User: The target is an F-BAR domain-containing protein from Teleostei.

Target sequence: MDWGTDLWKYVKFVKERTEVEQNYAKQLRNLTKKYSPKRGSKEEQECRFSSHQSFMDILNEVNDYAGQREVIAENMILTICLELSKYLQDLKQERKTVREGNQGG

Starting nanobody sequence: EVQLVESGGGLVQPGGSLRLSCAASGYPLILANVGWYRQAPGKGREFVAAINYLDKINYADSVKGRFTISRDNSKNTVYLQMNSLRAEDTAVYYCAAARALSSSYDYWGQGTQVTVSS

Predicted starting complex, target first:
């Protein structure tokens, strides 16, 4: 990928998108925690509600989804890390080639 | 392997200026949380300044207004511009880095000595 002068705009966008995903995941985890029963609470001990297990399943599914957002954020950072590492390596090579008077390429 | 190399330390008179550099290899610093720490003889390591991967900058109260942290992405280098230096700024200055999304500074340079003396 050759970004030219837009590389740093792209990097900034990905970094900001990563923060959005991390904040979303954090808010989802806080939400599930808010509605999760505490150990030994009345809600944990009540066996009368046929929907209690279904609600716990919903909370677990939301928490799993939050984990997926965290993975997305990590993958976006890894992807641009690889691209930036290549760019920095390419930049070093271009400067070396110019300094040695070799204009090939 | 991530490596950090500090440079730019030295002897300077009170009121003088120095610019420290932290050059990195093995990881792009635009995706890092980078901090400067200092350690005077017989003292613990003290936070000085940091720039995180979202470009948020923080300074210790003792250096606000005198020190400026910045990053040059094409050189993969973070700088600490130190102005109005005082004797109490005398220390070994360390550059430290954490990868994006990490809260742990896992990579440290070997340090550069700054001495402020008449």
């Amino acid at each position: 990928m050759d970004w030219g002068t837009d590389l740093w705009k792209y990097v900034k966008f990905v970094k900001e998108r990563t923060e959005v995903e991390q904040n979303y995941a954090k808010q989802l985890r806080n939400l599930t925690k808010k509605y999760s029963p505490k150990r030994g609470s009345k809600e944990e001990q009540e066996c009368r509600f046929s929907s209690h297990q279904s609600f716990m399943d919903i909370l677990n599914e939301v928490n799993d989804y939050a984990g997926q957002r965290e993975v997305i954020a990590e993958n976006m950072i890894l992807t641009i890390c690889l691209e930036l590492s290549k760019y920095l390596q390419d930049l070093k090579q271009e400067r070396k080639t110019v300094r040695e008077g070799n204009q090939g390429g | 392997e991530v490596q950090l190399v500090e440079s730019g330390g030295g002897l300077v008179q009170p009121g003088g200026s120095l610019r420290l550099s932290c050059a990195a290899s093995g990881y792009p610093l635009i995706l890092a949380n980078v901090g400067w720490y200092r350690q005077a003889p017989g003292k613990g390591r003290e936070f000085v300044a940091a720039i995180n991967y979202l470009d948020k900058i923080n300074y210790a109260d003792s250096v606000k207004g005198r020190f400026t942290i910045s990053r040059d992405n094409s050189k993969n280098t973070v700088y600490l511009q130190m102005n109005s230096l005082r004797a109490e700024d005398t220390a070994v200055y360390y550059c430290a880095a954490a990868r994006a999304l990490s809260s742990s500074y896992d990579y440290w340079g070997q340090g550069t000595q700054v001495t402020v003396s008449s």

Model: All structures and outcomes here are computed predictions, not measurements, and real binding may differ.

User: Numbering each chain sequentially, is L31R+Y53P in the binder's CDR1 and CDR2 good or bad for binding?

Model: The starting design has no reliable placement on the target, so its residues have no assignable contacts. The pair is predicted to be bad. Placement stays uncertain, and neither replacement can be blamed alone. The start remains the working design.

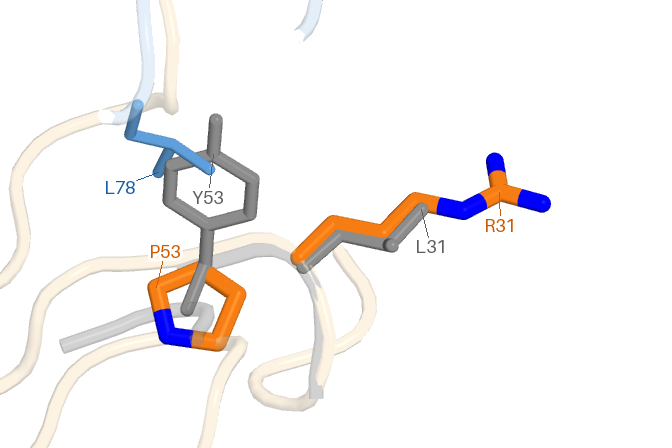
L31R+Y53P near target L78, with the old binder laid onto the new pose, old side chains gray, new ones orange and target residues blue. Here and below, any dashes link polar atoms that lie close in one sampled model; a bond that most other predictions lack is treated as absent in the text.

User: What is the expected binding outcome of L31P?

Model: Probably diminished binding, again without a settled pose. Proline restricts the backbone, which may not suit CDR1 here.

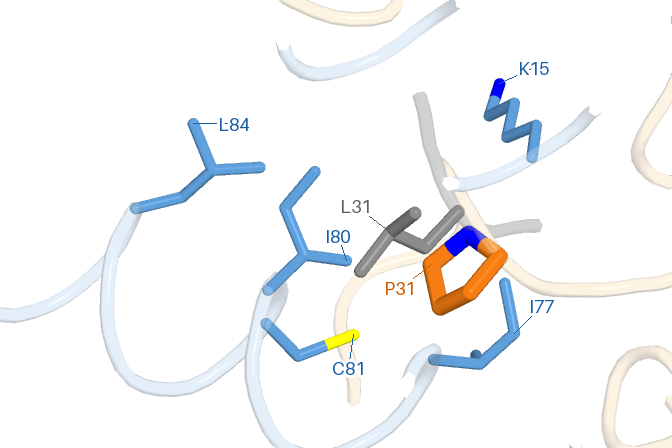
L31P with target K15, I77, I80, C81 and L84.

User: If the binder carried Y27A in CDR1, would binding get stronger?

Model: No, it is predicted to weaken. An aromatic ring is lost, but no dependable contacts show why that matters.

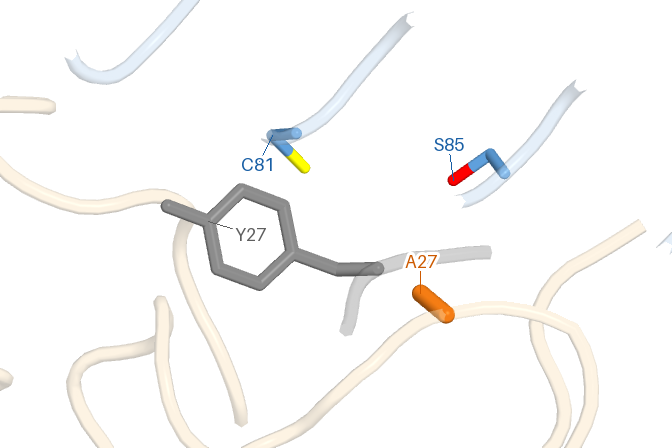
Y27A with target C81 and S85.

User: Does binding rise after L101P in CDR3?

Model: No, predicted binding falls, and placement remains unresolved. Either losing leucine or constraining the loop could be responsible.

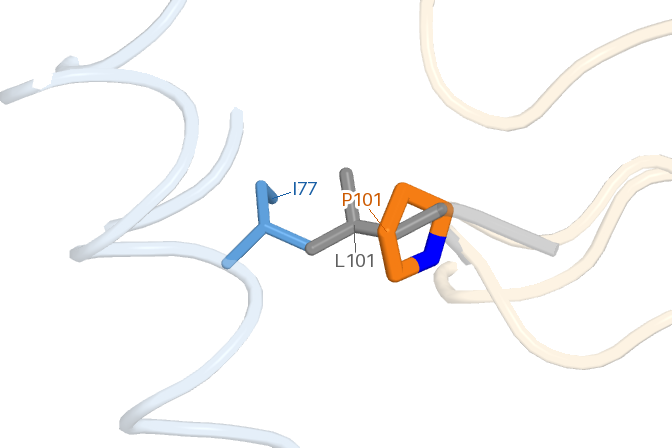
L101P near target I77, with the old binder laid onto the new pose.

User: Is L101A good or bad for binding?

Model: Bad, by prediction, with the pose still unclear. Alanine lacks proline's backbone constraint, which suggests the leucine side chain itself is useful.

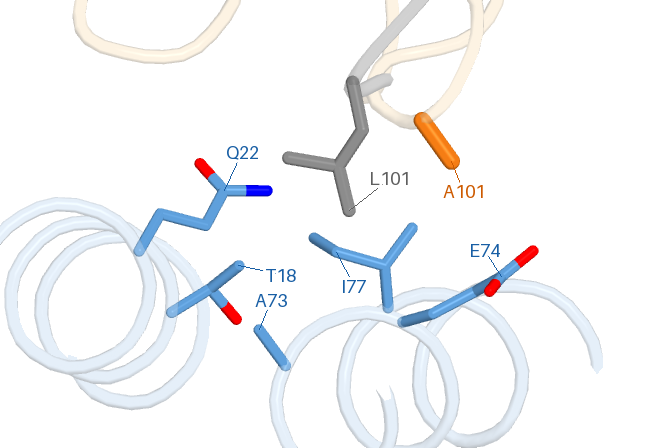
L101A with target T18, Q22, A73, E74 and I77.

User: What should I expect from P28D in CDR1?

Model: Probably diminished binding. A rigid ring gives way to a negative charge, but without a trustworthy pose the cause stays open.

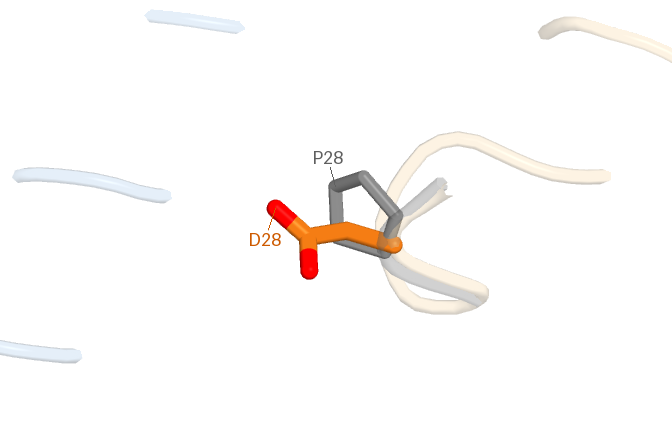
P28D, with the old binder laid onto the new pose and no target residue near enough to draw.

User: Would L101V make binding stronger?

Model: No, it is expected to weaken, and the binder still does not settle. Valine is nonpolar but shorter and branched nearer the backbone, so hydrophobicity alone seems insufficient.

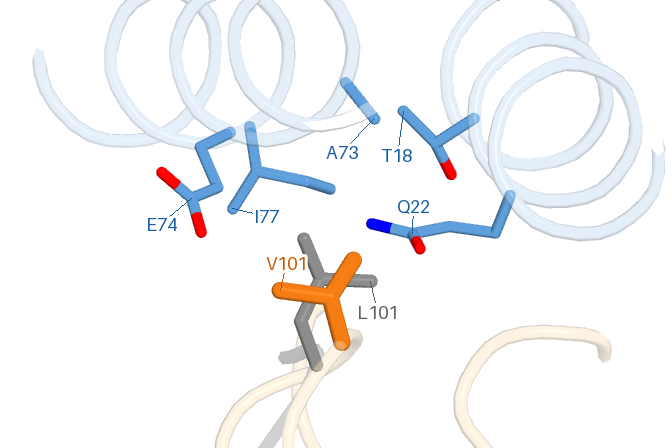
L101V with target T18, Q22, A73, E74 and I77.

User: Determine whether binding rises after I30Y+L54E, in CDR1 and CDR2.

Model: No, modelled binding falls. This step adds aromatic bulk and a negative charge together, and the uncertain pose cannot separate their effects.

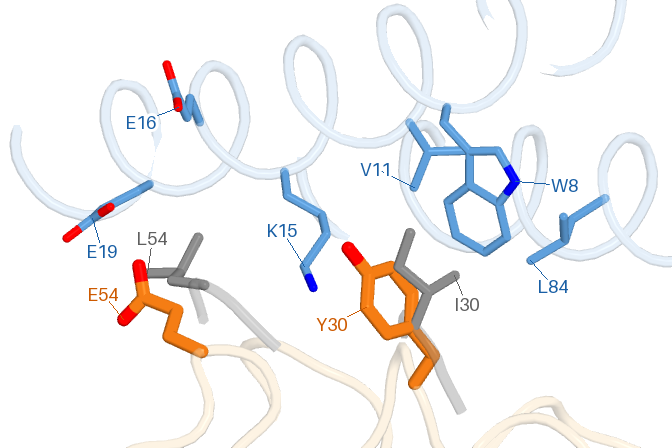
I30Y+L54E with target W8, V11, K15, E16, E19 and L84.

User: Good or bad for binding: L31F+L101R?

Model: Predicted to be bad, with no firm placement. Losing L101 is unfavorable in earlier steps, so this says little about phenylalanine at 31 alone.

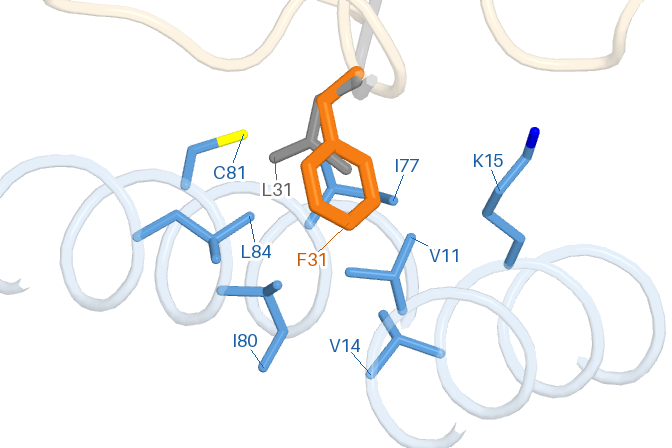
L31F with target V11, V14, K15, I77, I80, C81 and L84.

User: What is the expected outcome of L101T?

Model: Probably diminished binding. Contacts remain undefined, but threonine is shaped like valine and may likewise lack leucine's reach.

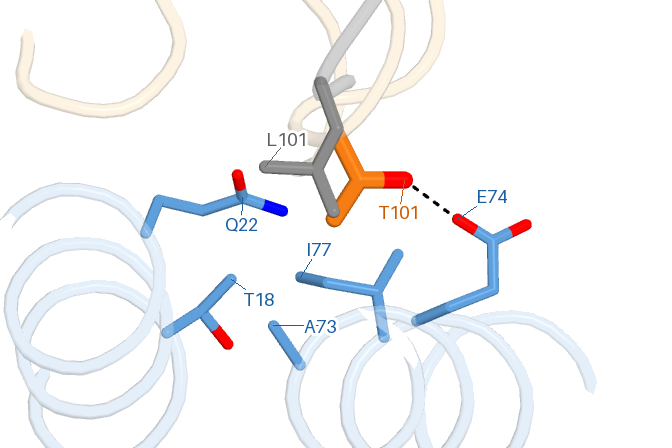
L101T with target T18, Q22, A73, E74 and I77.

User: With D55E+L101K, in CDR2 and CDR3, would binding get stronger?

Model: No, the prediction is weaker binding and another doubtful pose. Removing L101 may contribute, though the longer acid at 55 is not tested separately.

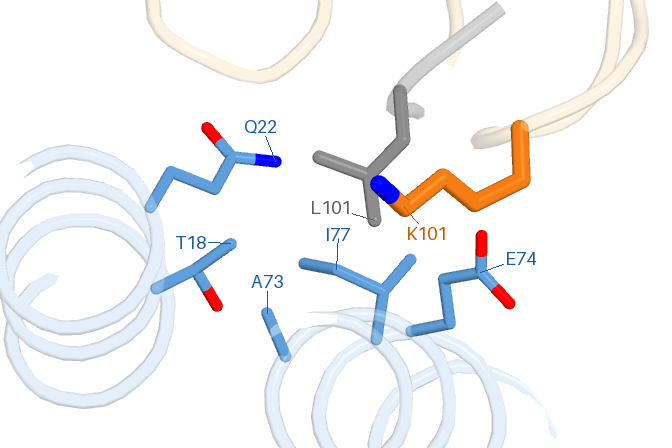
L101K with target T18, Q22, A73, E74 and I77.

User: Does binding rise after L31G?

Model: No, computed binding falls, with placement still unsettled. Glycine removes a nonpolar side chain and loosens the loop, and either could hurt. The working design is still the starting sequence.

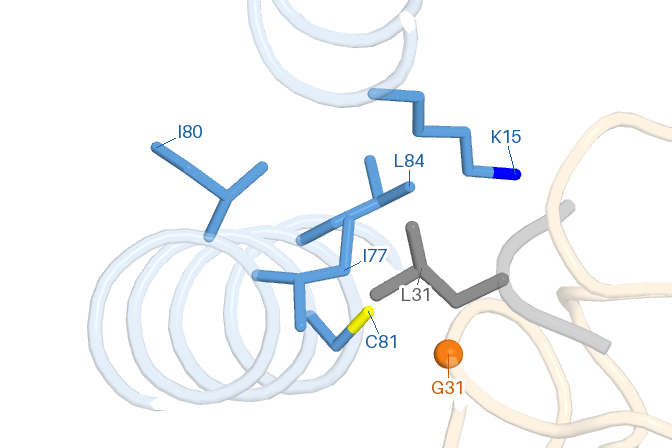
L31G with target K15, I77, I80, C81 and L84.

User: Is Y53K in CDR2 good or bad for binding?

Model: Y53 has no assignable partners in the working design. The replacement is predicted to be good, by a large margin. The binder now takes a definite pose, in which K53 lies against target E19, forms a salt bridge with it, and makes a backbone hydrogen bond to target K15. A flexible, positive side chain plausibly complements the glutamate better than tyrosine does, helping to locate the binder. Y53K enters the working design.

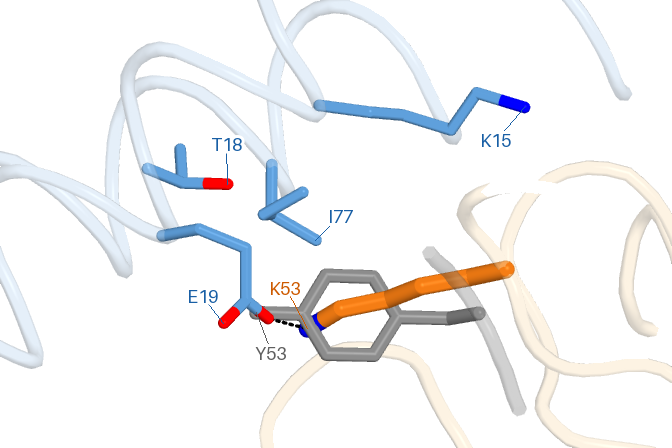
Y53K with target K15, T18, E19 and I77.

User: What is the expected outcome of I30V+D106A?

Model: I30 in CDR1 touches target W8 and V11 and has a backbone hydrogen bond to K15, while D106 in CDR3 has no lasting contact. Binding is predicted to improve. V30 keeps V11 and the hydrogen bond but loses W8, and A106 has no steady partner either. Elsewhere, binder N73 now meets W8, binder D55 forms a salt bridge with K15, and binder L101 loses target Q22. A small repositioning may explain the gain, but neither replacement can take sole credit. Both are carried forward.

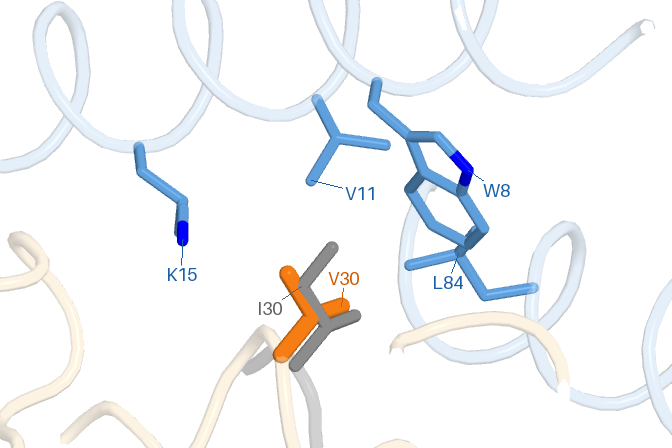
I30V with target W8, V11, K15 and L84.

User: If the binder carried P28G, would binding get stronger?

Model: P28 rests against target C81 and L84. No, binding is predicted to weaken greatly, and the pose becomes unreliable. Proline probably supplies both nonpolar contact and loop rigidity, which glycine, like aspartate earlier, cannot. P28 stays.

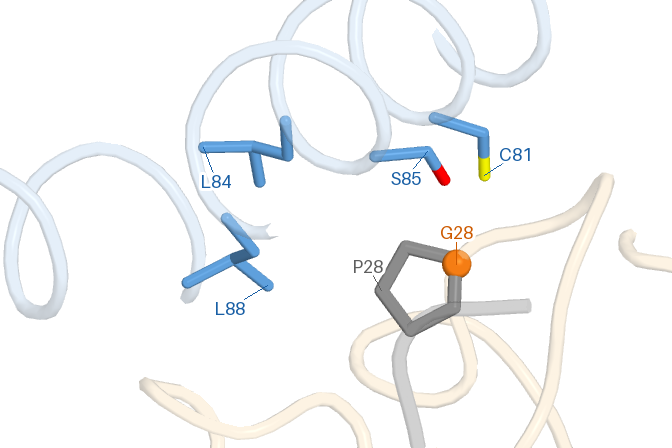
P28G with target C81, L84, S85 and L88.

User: Determine whether binding rises after L101H.

Model: L101 sits against target E74 and I77. No, predicted binding falls sharply, and the binder loses its defined placement. Leucine likely fits against I77 and the carbon portion of E74 in a way that shorter, polar or charged side chains do not reproduce. L101 stays.

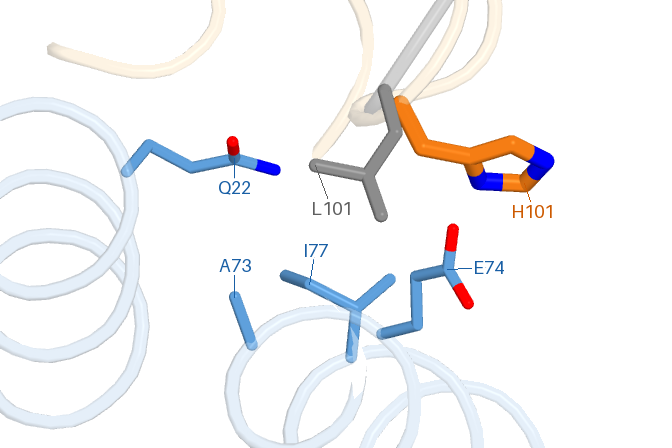
L101H laid onto the earlier design's pose, with target Q22, A73, E74 and I77.

User: Good or bad for binding: A100Y in CDR3?

Model: A100 touches only target I77. The replacement is predicted to be good. Y100 keeps I77, extends across target K15 and T18, and hydrogen bonds to E19 and the backbone of K15. Binder S74 also gains a backbone hydrogen bond to target R95, while binder L54 loses contact with K15. The ring probably fills space between the helices that alanine leaves empty. A100Y joins the working design.

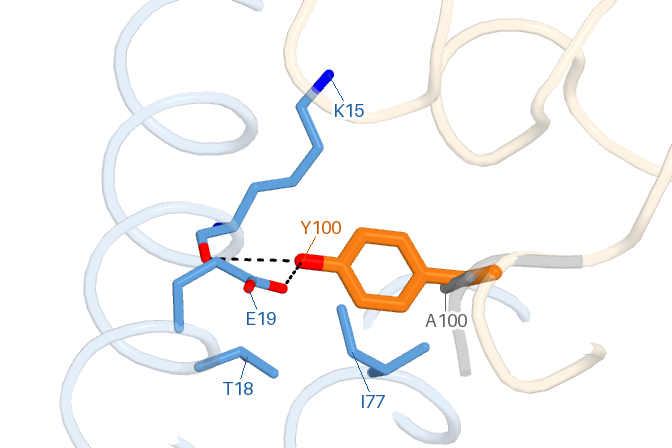
A100Y with target K15, T18, E19 and I77.

User: What outcome is expected from L31Y?

Model: L31 nestles among target K15, I80, C81 and L84. Binding is expected to diminish greatly, and no dependable pose survives. Tyrosine may be too bulky or polar for this largely nonpolar site. Since glycine and proline also fare worse, the site appears to favor leucine's size and shape. L31 stays.

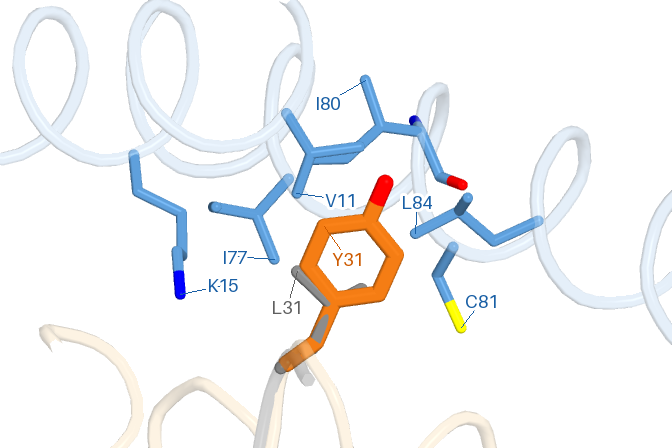
L31Y laid onto the earlier design's pose, with target V11, K15, I77, I80, C81 and L84.

User: Would Y100F make binding stronger?

Model: Y100 contacts target K15, T18 and I77, with hydrogen bonds to E19 and the K15 backbone. No, predicted binding stays about the same. F100 keeps the ring contacts and loses the hydrogen bonds. Meanwhile binder P28 reaches target L88, L54 returns to target K15, and K53 regains its salt bridge with E19, which the working design lacks. The ring may matter more than the hydroxyl, or these gains may offset the lost bonds. The working design keeps Y100.

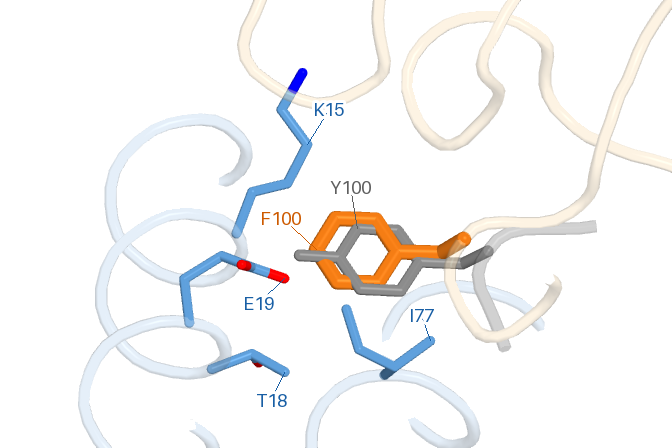
Y100F with target K15, T18, E19 and I77.

User: Which design is best overall?

Model: The one carrying I30V+Y53K+A100Y+D106A. It is predicted to bind far better than the start, with a confidently modelled interface.

Final sequence: EVQLVESGGGLVQPGGSLRLSCAASGYPLVLANVGWYRQAPGKGREFVAAINKLDKINYADSVKGRFTISRDNSKNTVYLQMNSLRAEDTAVYYCAAARYLSSSYAYWGQGTQVTVSS

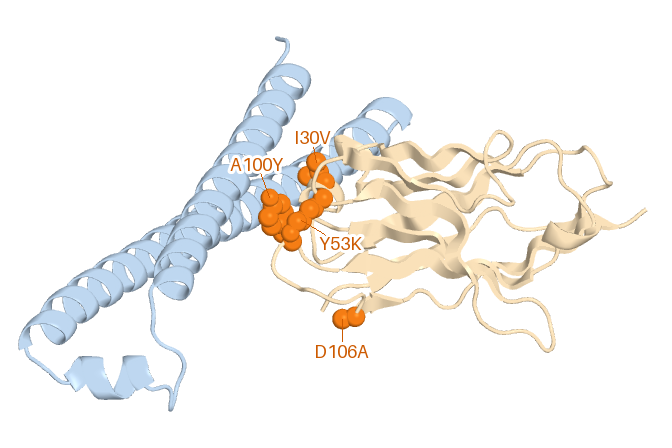
The whole final complex, with the target pale blue, the binder pale orange and side chains that differ from the start as orange spheres.

User: What does this target want from a binder?

Model: The predictions favor closely fitting nonpolar side chains along the target helix spanning E74 to L88. Binder Y27 meets C81, P28 covers C81 and L84, and L101 lies against E74, I77 and L78. Binder L31 reaches from I80, C81 and L84 across to K15 on the neighboring helix. An aromatic ring at binder position 100 also spans the helices, with tyrosine and phenylalanine doing about equally well.

Around target K15 and E19, they favor polar partners. Lysine at binder position 53 brings the large predicted gain, although in the final design it keeps only its backbone hydrogen bond to K15. Binder D55 and the V30 backbone also engage K15, while framework R71 puts a possibly unfavorable positive charge nearby. Further support comes from V30 on target V11, L54 on E19, and framework N73, S74 and N76 on W8, R95 and L88 respectively.

The predictions argue against trimming Y27 to alanine, giving up proline at 28, putting glycine, proline or tyrosine at 31, or exchanging L101 for something shorter or more polar.